# Mutational analysis of a nanobody designed against Vibrio LuxU

Target, the phosphorelay protein LuxU: MDILNKEKIERLSNEIGADNLPVLLDIFLSELSLYKKTLLEDETVDKEKYLREISHALKSSAASFGADRLCHVSIDMDARIKAGEALNPVADLEKMVQHLEETRETYQALVAK

Starting nanobody: QVQLQESGGGLVQPGGSLRLSCAASGFTSDVVSMNWVRQAPGEGREWVSSIFWRSGRTYYADSVKGRFTIARDNVKNTLYLLMDSLKSDDTAVYYCARISIGDGPDGSPRVSWGQGTQVTVSS

The site was a helical surface of LuxU. The nanobody's CDR2 lay against target I27, E31, H56 and F65, its CDR1 against target S60 and S61, and its CDR3 against target K8, R11, L12, E15 and S64. Numbering is sequential along each chain and follows no antibody scheme.

All structures and outcomes were computed, and none was measured in the laboratory. Each design was made from, and compared with, the best one so far, termed the working design.

## The CDR1, CDR2 and CDR3 surfaces

The first design combined N35Y in CDR1 with Y59M in CDR2. Binder N35 had only grazed target L24, whereas Y59 had rested on target I27 and hydrogen-bonded to target E31. In summary, the pair was a large predicted setback. No reliable pose emerged. Methionine cannot replace the tyrosine hydroxyl, and the new ring at 35 may have been too bulky, but neither mutation was tested alone.

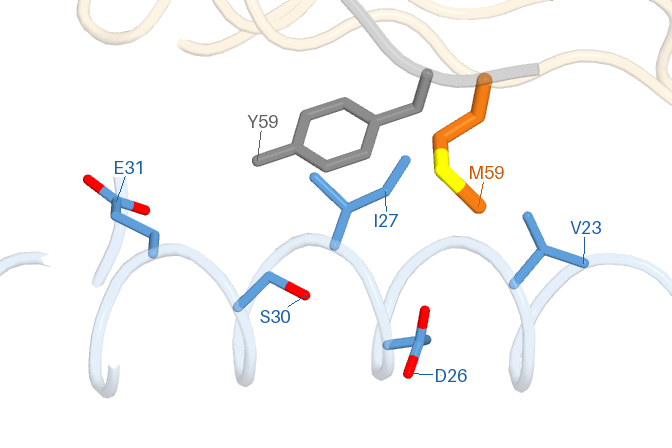
Y59M near target V23, I27 and E31, with the old side chain in gray, the new one in orange and target residues in blue. Only one of the repeated predictions is pictured each time, with dashes for its possible hydrogen bonds; the text counts only contacts that most of the models share.

G107A and V111H both altered CDR3. Binder G107 had brushed target K8 and A63, while V111 had contacted target E15 and I16, its backbone hydrogen-bonding to the former. For this binder, the mutations were predicted to hinder binding severely. The complex could not be modelled with confidence, so no contacts explained the result.

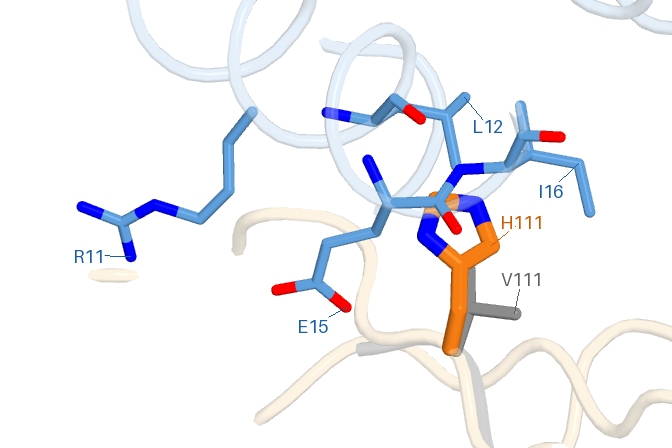
V111H near target R11, L12, E15 and I16, with the variant laid onto the earlier design's pose.

In CDR2, S50I replaced a serine lightly touching target L24 and I27, and S55R one hydrogen-bonded to target E31. In the prediction, this variant seemed to bind far less strongly than the working design. Its placement was again uncertain. Arginine could in principle pair with the glutamate, but either larger side chain may have lacked room.

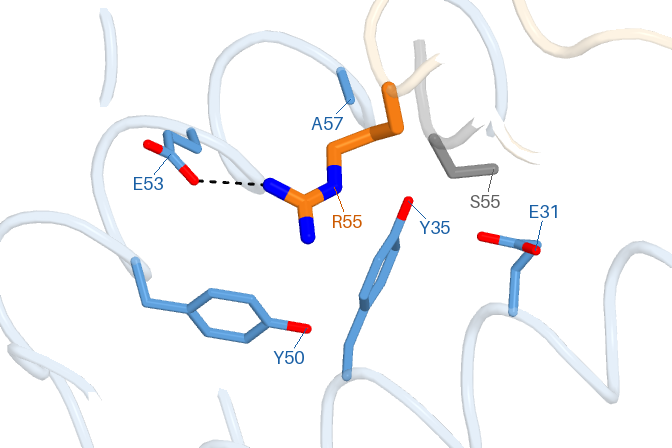
S55R near target E31, Y35, Y50 and E53.

G107Y and R110V changed CDR3 residues with only marginal contacts, the glycine to target K8 and A63 and the arginine to target E15. With both installed, the nanobody was predicted to be a superior binder, and it became the working design. Binder Y107 lay against target A63 and I75, while V110 made no consistent contact. Covering this nonpolar patch with a ring plausibly helped, although the two mutations were not separated.

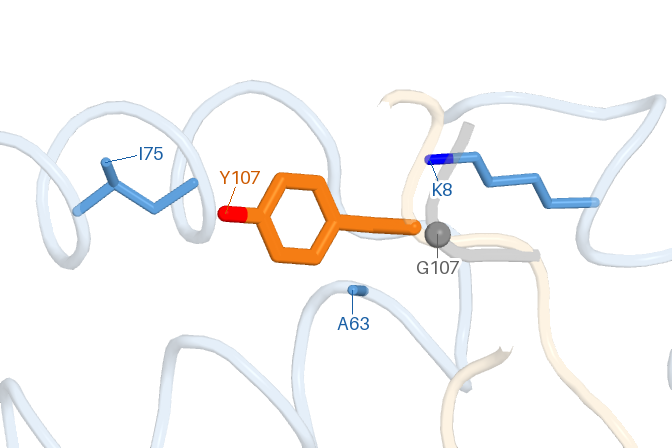
G107Y near target K8, A63 and I75.

## CDR2 around target E31

R57T replaced an arginine that formed a salt bridge with target E31 and leaned on target L34. The computed expectation was that it weakened binding. Threonine still touched the glutamate, but the hydrogen bonds from binder Y59 to target E31 and from the binder W47 backbone to target N20 disappeared. The long, charged side chain had probably helped to position this whole face of the nanobody.

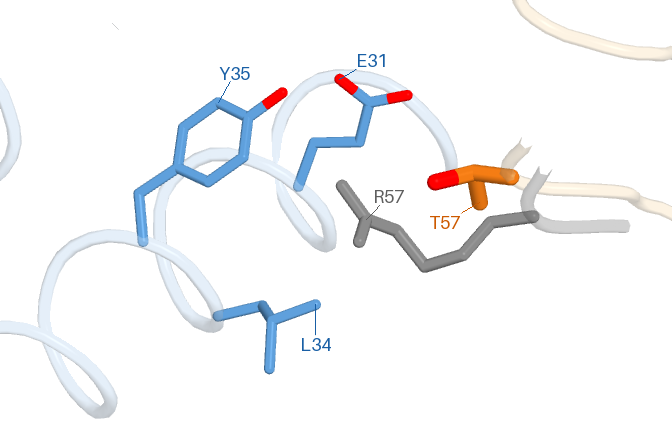
R57T near target E31, L34 and Y35.

F52W enlarged a ring seated against target I27, E31 and F65. In its presence, predicted binding appeared enhanced, and the mutation was carried forward. Tryptophan kept those contacts, reached target F28 and hydrogen-bonded to target E31. The indole likely suited this mixed site by offering a broader nonpolar face together with a hydrogen-bond donor.

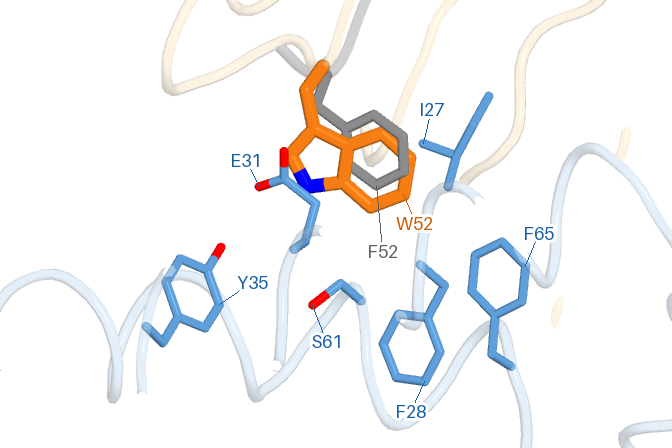
F52W near target I27, F28, E31 and F65.

W52R then exchanged that indole, in contact with target I27, F28, E31 and F65, for a flexible cation. The predicted result amounted to a major setback. Arginine formed a salt bridge with target E31 but left the hydrophobic residues, and binder R57 lost its own bridge to that glutamate. The design apparently gave up nonpolar packing merely to swap one ion pair for another.

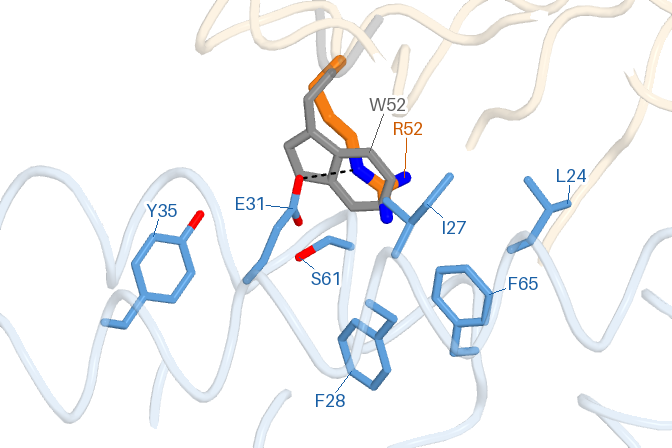
W52R near target I27, F28, E31 and F65.

## CDR3 between target K8 and I75

Y107A was paired with P109T. Binder Y107 had covered target A63 and I75, and P109 had nestled among target K8, R11, L12 and S64. For this nanobody, the pair hindered modelled binding. Alanine made no steady contact, and threonine retained only target S64, adding a hydrogen bond to its backbone. Reduced packing at either position could account for the decline.

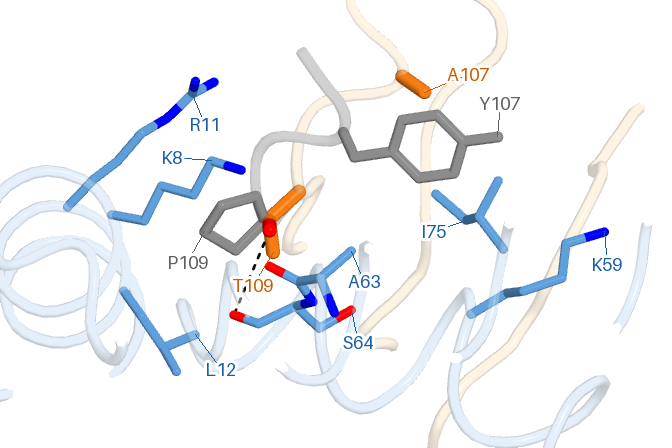
Y107A and P109T near target K8, L12, A63, S64 and I75.

## CDR2 beside target A57

R54F replaced an arginine that touched target H56 and A57 and hydrogen-bonded to the histidine. As modelled, the variant seemed to bind more strongly than the working design, and it took over that role. Phenylalanine settled against target Y35, Y50, E53, I54 and A57, while binder W52 switched its hydrogen bond from target E31 to target Y35. The ring probably filled a largely hydrophobic pocket that arginine had left mostly unused.

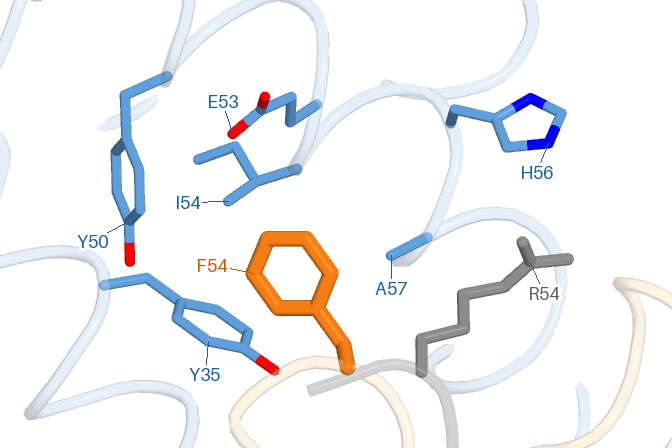
R54F near target Y35, Y50, I54, H56 and A57.

## CDR1 and CDR3 around target S64

I99L reshaped a CDR3 side chain resting on target L12. With leucine installed, the nanobody was expected to be an equivalent binder, and the mutation was not kept. Leucine contacted target S64 and F65 instead, and the binder Y107 backbone lost a hydrogen bond to target K8. The gains and losses presumably balanced.

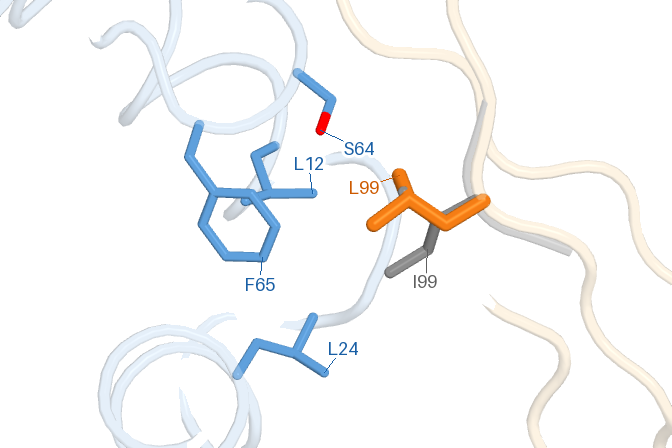
I99L near target L12, S64 and F65.

V32T and S108G were introduced together. Binder V32 had sat against target S60 and S61, and S108 had skimmed target R11. The computed estimate was that binding remained essentially unchanged. Threonine hydrogen-bonded to target S64 and the target S60 backbone and reached target F65, while glycine made only glancing contacts. This design alone could not exclude opposing effects of the two mutations.

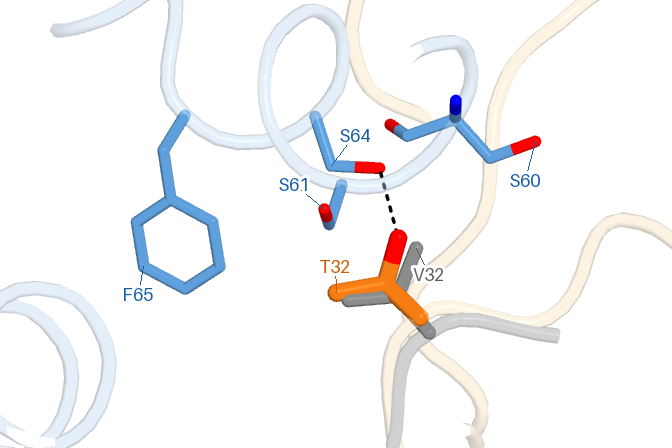
V32T, from the paired design, near target S60, S61, S64 and F65.

V32T was next made alone, again replacing the valine beside target S60 and S61. In its presence, modelled binding appeared unaffected, and valine was retained. Threonine hydrogen-bonded to target S64 and the backbones of target S60 and S61. These bonds may only have repaid the cost of removing water from the hydroxyl. Comparison with the preceding design suggested that S108G also mattered little.

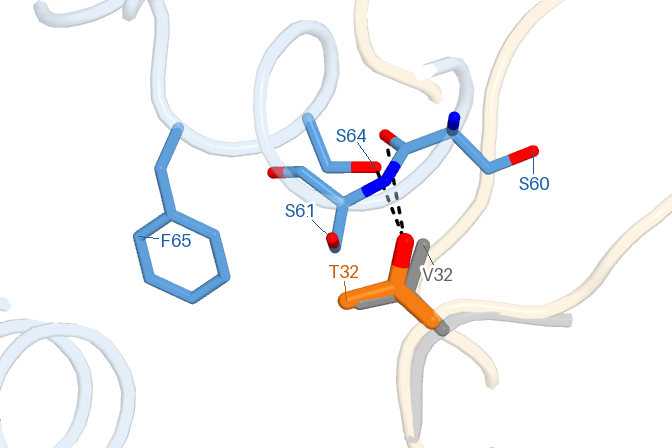
V32T alone near target S60, S61, S64 and F65.

V32H placed a larger, polar ring where valine had met the same two target serines. Overall, it was a predicted setback. Histidine added contacts with target S64 and F65, including a hydrogen bond to the serine. However, the hydrogen bonds from binder W52 to target Y35 and from the binder Y107 backbone to target K8 were lost. Unlike the valine-sized threonine, the ring may have nudged the other loops out of place.

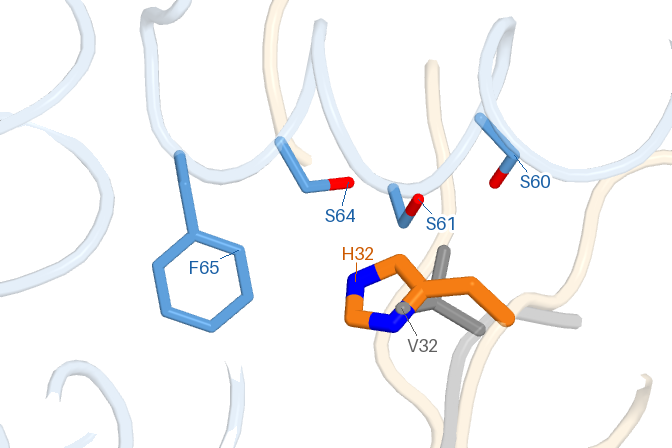
V32H near target S60, S61, S64 and F65.

## CDR2 at target Y35 and Y50

F54N put a small amide in place of the ring contacting target Y35, Y50, E53, I54 and A57. For this binder, it greatly hindered predicted binding. Asparagine reached only target A57, and binder W52 returned its hydrogen bond from target Y35 to target E31. Taken with the arginine comparison, this suggested that the pocket rewarded nonpolar bulk.

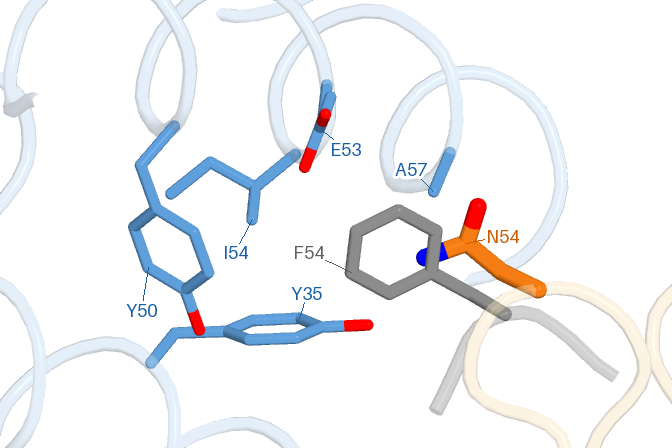
F54N near target Y35, Y50, E53, I54 and A57.

## CDR3 around target L12

I99Y was combined with P109T. Both original residues had touched target L12, and the proline also target K8, R11 and S64. The variant seemed, by computation, to bind much less strongly than the working design. Tyrosine lay against target I16 and L24, and threonine hydrogen-bonded to target S64, leaving neither on target L12. Binder R57 also lost its salt bridge. Uncovering the leucine may have contributed, although the effect could not be assigned to one mutation.

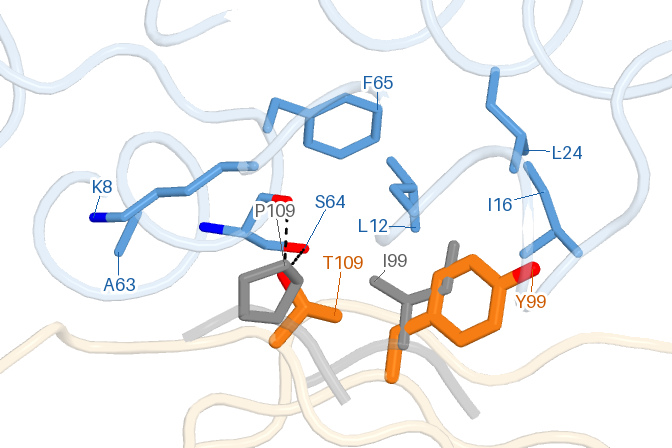
I99Y and P109T near target L12, I16, L24 and S64.

P109L changed only the proline lying among target K8, R11, L12 and S64. With it in place, the nanobody was predicted to be a comparable binder, and the working design stood. Leucine kept target R11, L12 and S64, although backbone hydrogen bonds from binder S100 and D106 were lost. Nonpolar contact here thus seemed more important than the proline ring itself.

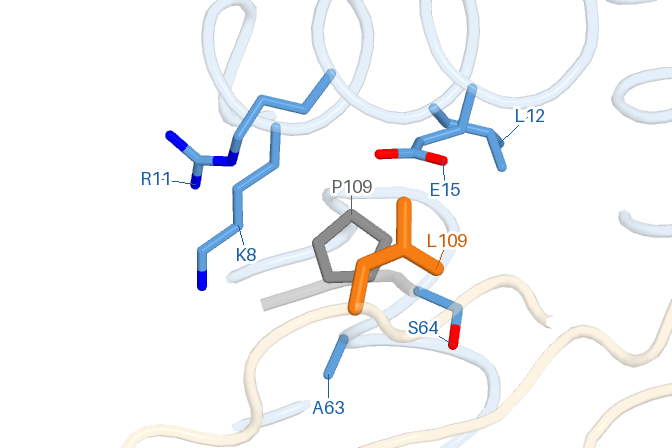
P109L near target K8, R11, L12 and S64.

## The whole interface

The best design carried F52W, R54F, G107Y and R110V. Its interface was modelled with confidence, and it was predicted to bind far better than the starting nanobody.

Final sequence: QVQLQESGGGLVQPGGSLRLSCAASGFTSDVVSMNWVRQAPGEGREWVSSIWWFSGRTYYADSVKGRFTIARDNVKNTLYLLMDSLKSDDTAVYYCARISIGDGPDYSPVVSWGQGTQVTVSS

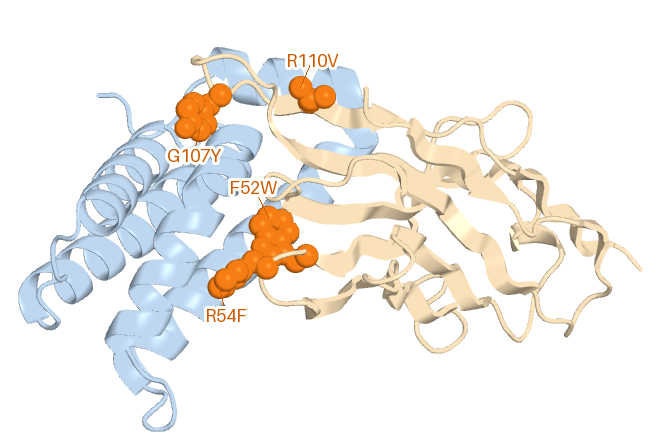
The final complex, with the target in pale blue, the binder in pale orange and side chains differing from the start as orange spheres.

The predictions favored aromatic side chains in CDR2: tryptophan at binder position 52, against target I27, F28 and F65, and phenylalanine at 54, against target Y35, Y50 and I54. They also favored arginine at binder position 57 to pair with target E31, which binder S55 and Y59 hydrogen-bonded as well. In CDR3, they supported aliphatic residues at 99 and 109 and tyrosine at 107, though the evidence for that tyrosine came only from paired mutations. Binder position 32 suited a small branched residue, valine or threonine.

The predictions disfavored arginine at binder position 52, a small polar residue at 54 or 57, and histidine at 32. Both designs with threonine at 109 also fared poorly. Added hydrogen bonds or ion pairs did not suffice, and the modelled target chiefly rewarded covering its hydrophobic patches while preserving the polar network around its E31.